A patch of hydrocarbon ringed by acids poses an awkward problem for a binder, which has to cover the greasy side chains without stranding the nearby charges away from water. This site on a DUF6894 domain-containing protein from Sphingomonas sp. Leaf357 had that character, with strand isoleucines, helices mixing leucine with glutamate, and a largely polar loop alongside.

Target sequence: MPRYFFNIHNDTLTQDYEGREFASLDAAREYAISETRILAAESVRELGHLILDHRIDILTTGHERVATIRFGDVIKIKPHEIGRKS

The starting antibody Fv: VH: EVQLVESGGGLVQPGGSLRLSCAASEFAVFMYQMSWVRQAPGKGLEWVSVIQIFGRIYYADSVKGRFTISRDNSKNTLYLQMNSLRAEDTGVYYCARDKNNSLKYWGQGTLVTVSS VL: DIQMTQSPSSLSASVGDRVTITCQASQDVYNYLNWYQQKPGKAPKLLIFDAKKLDTGVPSRFSASGSGTDFTFTISSLQPEDIATYYCHQFFNHPMTFGQGTRLEIK

All structures and effects here were computed, with each verdict coming from a model's assessment of a predicted interface and none from an experiment. Antibody residues are labelled heavy or light and numbered sequentially along each chain.

## Round 1: heavy 54, 98 and 99

The first round combined heavy F54P, D98Q and K99R. Heavy Phe54, in CDR-H2, lay against target Ile8, Tyr31, Glu35, Leu39 and Ile56. In CDR-H3, Asp98 grazed target Leu13 and Thr14, and Lys99 met target Thr12.

Predicted affinity decreased sharply, and the antibody could not be placed reliably. Proline may have emptied the hydrophobic patch and distorted the loop, though its effect was not isolated.

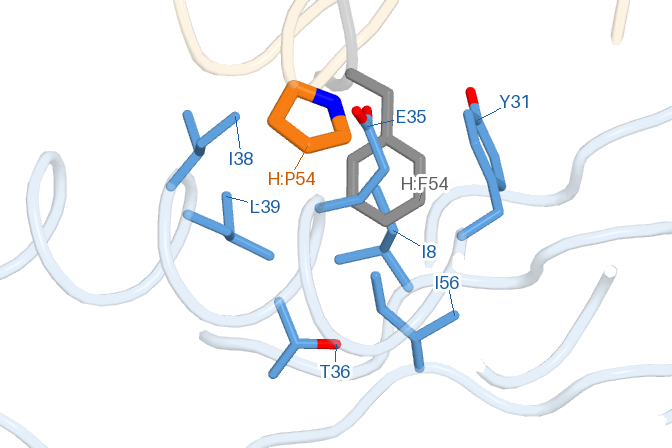
Heavy F54P near target Ile8, Tyr31, Leu39 and Ile56, with the old side chain gray, the new one orange and target residues blue. In every panel, a dashed line is a polar contact in that particular model; the text follows the consensus of the predictions, so the two can differ.

## Round 2: heavy 30, 56 and 100

Next came heavy F30Y, R56K and N100S. Heavy Phe30, in CDR-H1, rested on the target helix at Glu42, Ser43, Glu46 and Leu47. Heavy Arg56 formed a salt bridge with target Glu18, and heavy Asn100 hydrogen-bonded to the backbone of target Leu13.

The result was a large decrease in predicted affinity, with no dependable binding geometry. Each substitution looked conservative, and the loss could not be assigned among them.

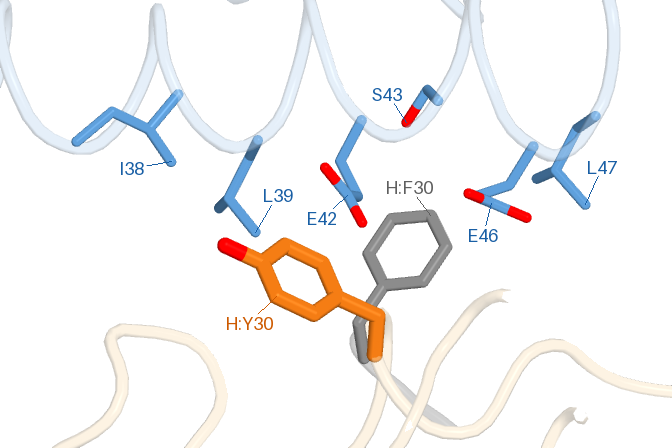
Heavy F30Y, overlaid on the earlier pose, beside target Glu42, Ser43, Glu46 and Leu47.

## Round 3: light 92

Light F92R replaced a CDR-L3 phenylalanine that only brushed target Tyr17.

Predicted affinity increased, and the substitution was carried forward. Arginine made equally little contact, so the contacts did not explain the gain. A positive charge may simply have suited the edge of an acidic target.

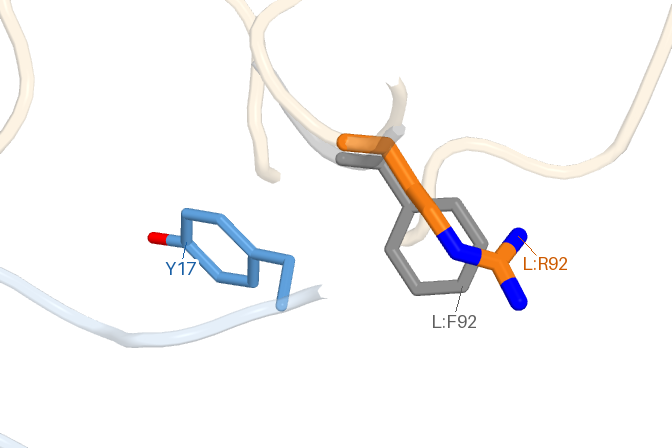
Light F92R beside target Tyr17.

## Round 4: heavy 30 and 31, light 91

Heavy F30N and M31Y were paired with light F91W. Heavy Phe30 covered the target helix, while heavy Met31 touched target Leu39 and Phe71 and bonded through its backbone to target Asn10. Light Phe91 leaned on target Tyr17.

Predicted affinity fell steeply, leaving no trustworthy complex. Asparagine may have covered too little of the helix, or either larger aromatic may have crowded its neighbours.

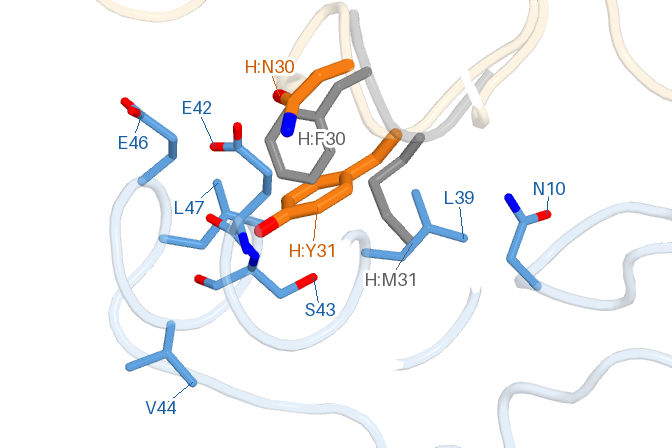
Heavy M31Y and F30N, overlaid on the earlier pose, near target Asn10, Leu39, Glu42 and Leu47.

## Round 5: heavy 33 and 54, light 32

This round brought heavy Q33N, heavy F54L and light Y32H. Heavy Gln33 skimmed target Thr14, heavy Phe54 contacted target Ile8, Tyr31, Glu35 and Ile56, and light Tyr32 lay against target Tyr17.

Predicted affinity increased greatly, and all three entered the best design so far. Heavy Leu54 nestled among target Ile8, Glu35, Leu39 and Ile56, while the other two positions kept their partners. Heavy Met31 traded target Phe71 for packing against Asn10, and heavy Ala28 left target Leu47. Leucine plausibly fitted the patch better than a flat ring, but the credit belonged to the trio.

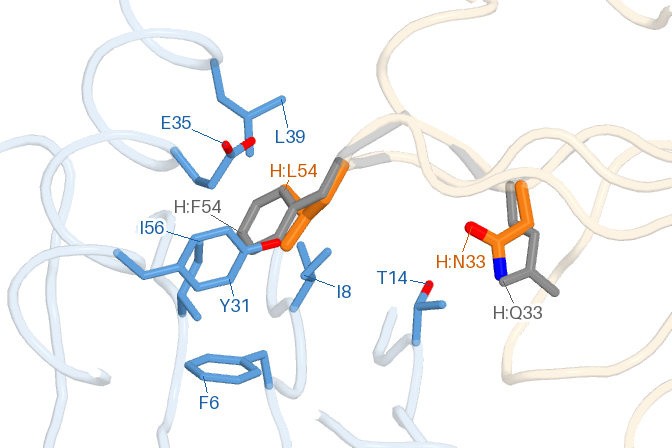
Heavy F54L and Q33N with target Ile8, Thr14, Glu35, Leu39 and Ile56.

## Round 6: heavy 30 and 100, light 91

Heavy F30R and N100I came with light F91W. Beforehand, heavy Phe30 sat on the target helix, heavy Asn100 bonded to the backbone of target Leu13, and light Phe91 met target Tyr17.

A large drop in predicted affinity followed, and the binding mode became uncertain. Nearby target glutamates might seem to invite arginine, but any attraction apparently failed to offset the combined disruption.

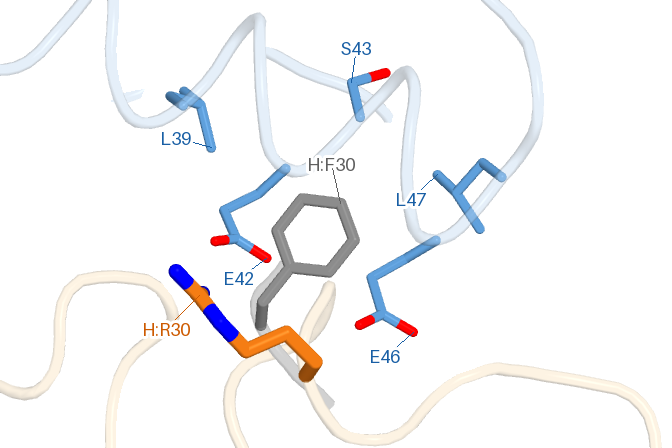
Heavy F30R near target Glu42, Ser43, Glu46 and Leu47.

## Round 7: heavy 54 and 100, light 92

The substitutions were heavy L54E, heavy N100A and light R92Q. Heavy Leu54 occupied the hydrophobic patch, heavy Asn100 held the backbone of target Leu13, and light Arg92 grazed target Tyr17.

Predicted affinity decreased greatly, with no reliable structure to inspect. One likely cost was placing a carboxylate among hydrocarbons and next to target Glu35, although the other changes could have contributed.

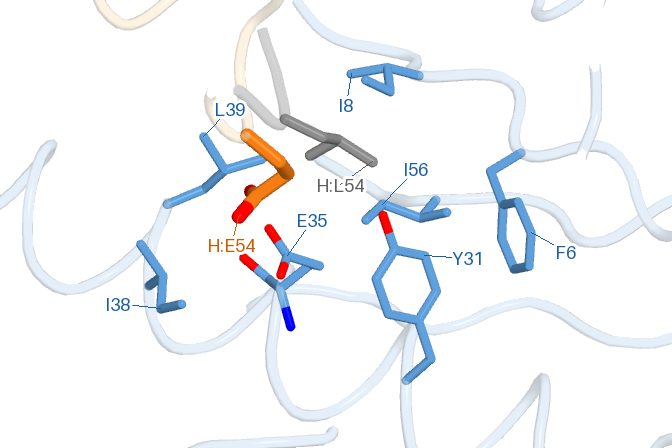
Heavy L54E, overlaid on the earlier pose, among target Ile8, Glu35, Leu39 and Ile56.

## Round 8: light 29

Light V29I enlarged a CDR-L1 residue that had no consistent contact with the target.

Predicted affinity was essentially unchanged, so valine stayed. Isoleucine did not reach the target either, and the loss of a contact between heavy Asn101 and target Thr14 carried no evident cost.

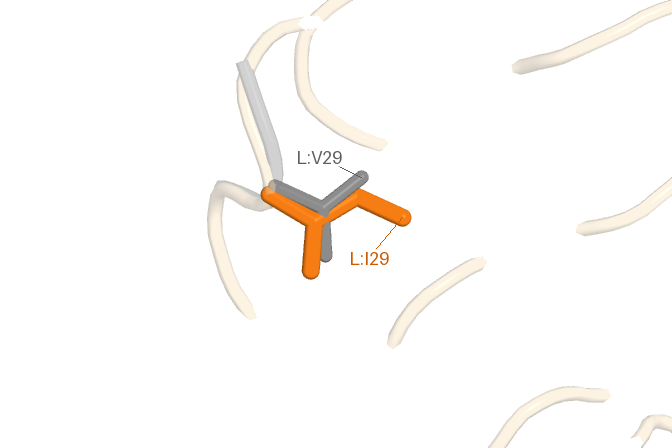
Light V29I, with no target residue close enough to draw.

## Round 9: heavy 58, light 94 and 96

Heavy Y58F was combined with light H94N and M96Q. Heavy Tyr58 and light His94 each brushed target Glu18, while light Met96 had no lasting target partner.

Predicted affinity held level, and the set was not kept. Heavy Phe58 settled more closely against Glu18, light Asn94 still only grazed it, and light Gln96 stayed clear. These positions seemed tolerant, unless opposing effects cancelled.

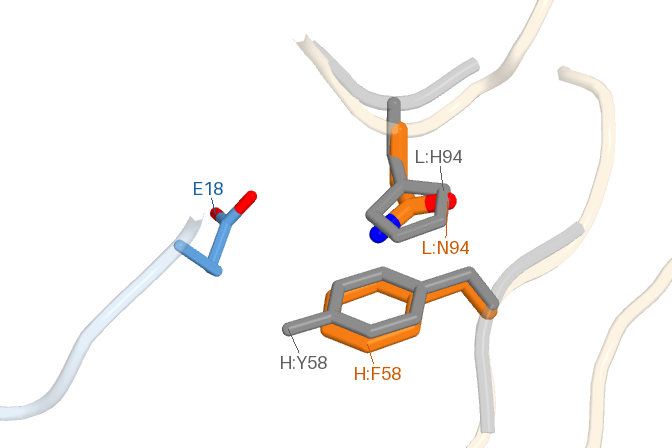
Heavy Y58F and light H94N around target Glu18.

## Round 10: heavy 56

Heavy R56H replaced an arginine that hydrogen-bonded to the backbone of target Gly19 and lay against the similarly charged target Arg20.

There was little change in predicted affinity, and arginine remained. Histidine touched Arg20 and bonded to target Tyr31. Elsewhere, light His94 gained a hydrogen bond to target Glu18, and heavy Asn73 lost one to target Glu42. Gains and losses may have balanced.

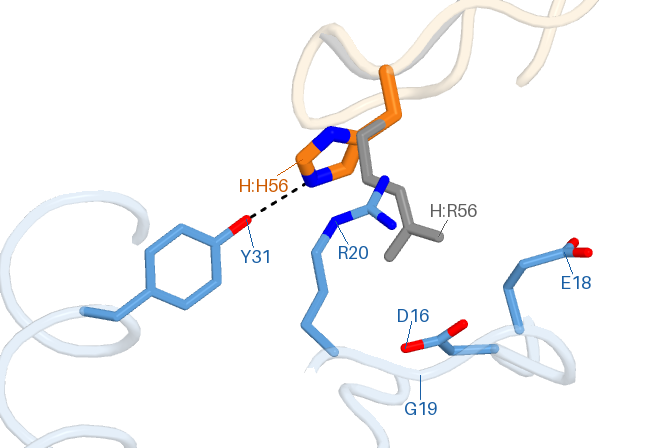
Heavy R56H near target Glu18, Gly19, Arg20 and Tyr31.

## Round 11: heavy 30, 53 and 56

Heavy F30I, I53Y and R56K were tried together. Heavy Phe30 covered the target helix, heavy Ile53 contacted target Ile8, Thr14 and Leu39, and heavy Arg56 met target Gly19 and Arg20.

This combination sharply decreased predicted affinity and yielded no convincing placement. Tyrosine may have been too bulky beside heavy Leu54, and removing the heavy Phe30 ring was again a suspect.

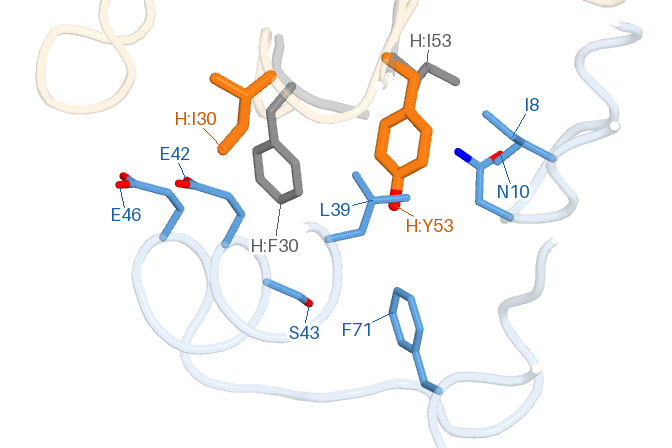
Heavy I53Y and F30I, overlaid on the earlier pose, near target Ile8, Leu39, Glu42 and Glu46.

## Round 12: heavy 54

Heavy L54V shortened the side chain lying among target Ile8, Glu35, Leu39 and Ile56.

Predicted affinity decreased steeply. Valine retained only Glu35, and heavy Tyr32, Lys99 and Asn100 lost contacts with target Asp11, Thr12 and Leu13, respectively. Hydrophobic character alone was apparently insufficient: this position seemed to need leucine's reach, and falling short may have loosened the neighbouring interface.

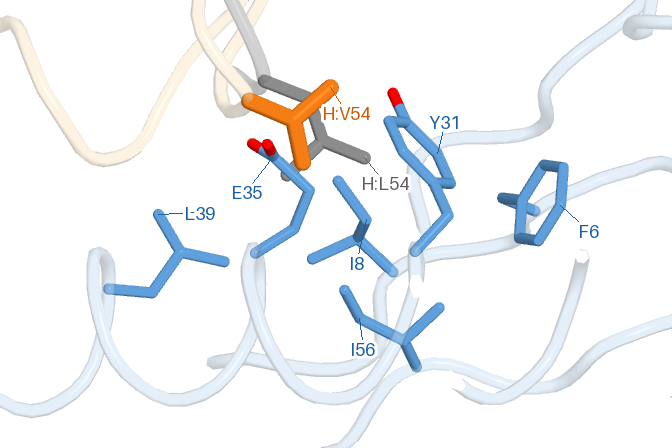
Heavy L54V with target Ile8, Glu35, Leu39 and Ile56.

## Round 13: heavy 53, 56 and 100

This round introduced heavy I53M, R56Y and N100Q. On the target, the isoleucine had touched Ile8, Thr14 and Leu39, the arginine Gly19 and Arg20, and the asparagine the Leu13 backbone.

Predicted affinity decreased. Heavy Met53 kept target Ile8 and Leu39, heavy Tyr56 rested on target Arg20, and heavy Gln100 met target Thr12 without the old hydrogen bond. Heavy Leu54 shifted from target Ile8 and Leu39 toward Phe6, which may have outweighed the contacts regained by heavy Ala28 and Met31.

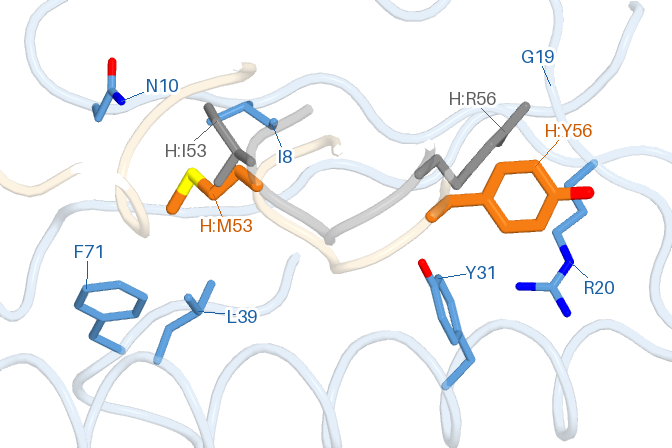
Heavy I53M and R56Y near target Ile8, Arg20, Tyr31 and Leu39.

## Round 14: heavy 56 again

Heavy R56I put a hydrocarbon in place of the arginine contacting target Gly19 and Arg20.

Predicted affinity stayed about the same, and the substitution was not adopted. Isoleucine merely skimmed target Tyr31, while light His94 gained a hydrogen bond to target Glu18. Together with round 10, this suggested that the arginine offered little net benefit, perhaps because charge repulsion offset its hydrogen bond.

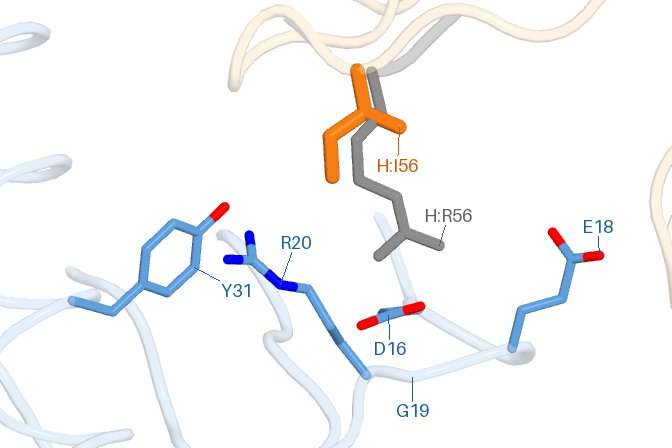
Heavy R56I near target Gly19, Arg20 and Tyr31.

## Round 15: heavy 58, 99 and 100

Heavy Y58F returned alongside heavy K99D and N100D. Heavy Tyr58 had grazed target Glu18, heavy Lys99 had touched target Thr12, and heavy Asn100 had bonded to the backbone of target Leu13.

Predicted affinity increased, and all three were kept. Heavy Asp100 lay against target Leu13 and Gln15, hydrogen-bonding to both the backbone and side chain of Gln15. Heavy Phe58 pressed on target Glu18, heavy Asp99 had no stable partner, and heavy Met31 replaced heavy Tyr32 against target Asp11. The Gln15 bonds were a plausible source of the gain, since carboxylates readily accept hydrogen bonds from amides, but N100D was never tested alone.

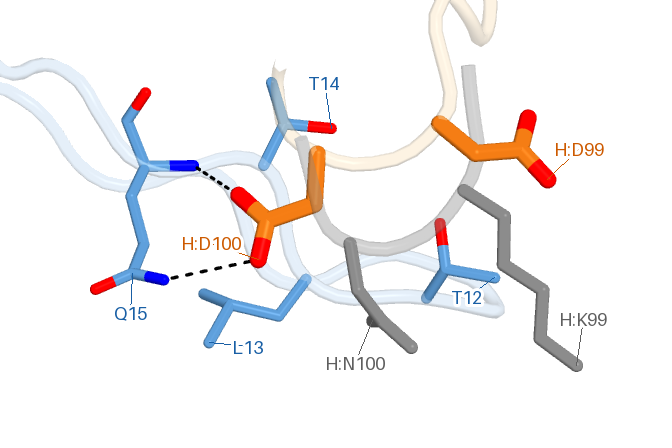
Heavy N100D and K99D beside target Thr12, Leu13, Thr14 and Gln15.

## What the target favored

Round 15 produced the best design overall: VH: EVQLVESGGGLVQPGGSLRLSCAASEFAVFMYNMSWVRQAPGKGLEWVSVIQILGRIFYADSVKGRFTISRDNSKNTLYLQMNSLRAEDTGVYYCARDDDNSLKYWGQGTLVTVSS VL: DIQMTQSPSSLSASVGDRVTITCQASQDVYNHLNWYQQKPGKAPKLLIFDAKKLDTGVPSRFSASGSGTDFTFTISSLQPEDIATYYCHQFRNHPMTFGQGTRLEIK

It carried heavy Q33N, F54L, Y58F, K99D and N100D with light Y32H and F92R, and its predicted affinity was far above that of the start.

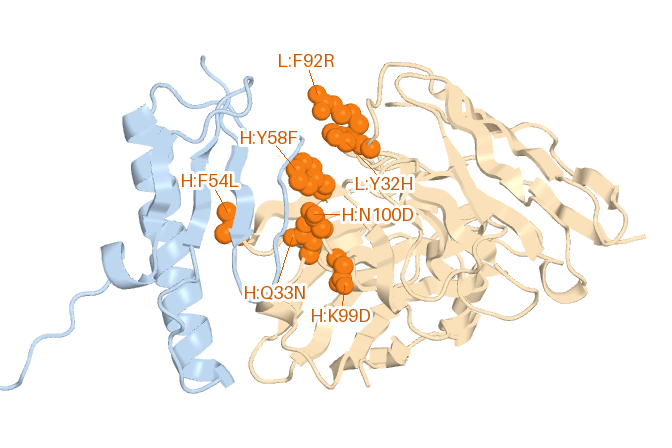
The final complex, with the target pale blue, the binder pale orange and side chains that differ from the start as orange spheres.

The predictions favored a closely fitted hydrophobic centre, with leucine at heavy 54 and isoleucine at heavy 53 against target Ile8 and Leu39. They also favored keeping heavy Phe30 on the helix from target Glu42 to Leu47. Every variant that replaced heavy 30 or 53 lost predicted affinity, though always with other substitutions present.

Along the target loop, the best model used short polar side chains, heavy Asp100 and Asn101, to bond with Gln15. The rings of light His32 and Phe91 met target Tyr17, and heavy Phe58 and light His94 met target Glu18. At the rim, arginine was preferred to phenylalanine at light 92, while heavy 56 and light 29 tolerated the single substitutions tried.

The clearest thing to avoid was shortening heavy 54 to valine. On the weaker evidence of combined substitutions, the predictions also disfavored proline or glutamate there, larger residues at heavy 53, tryptophan at light 91, and giving up phenylalanine at heavy 30.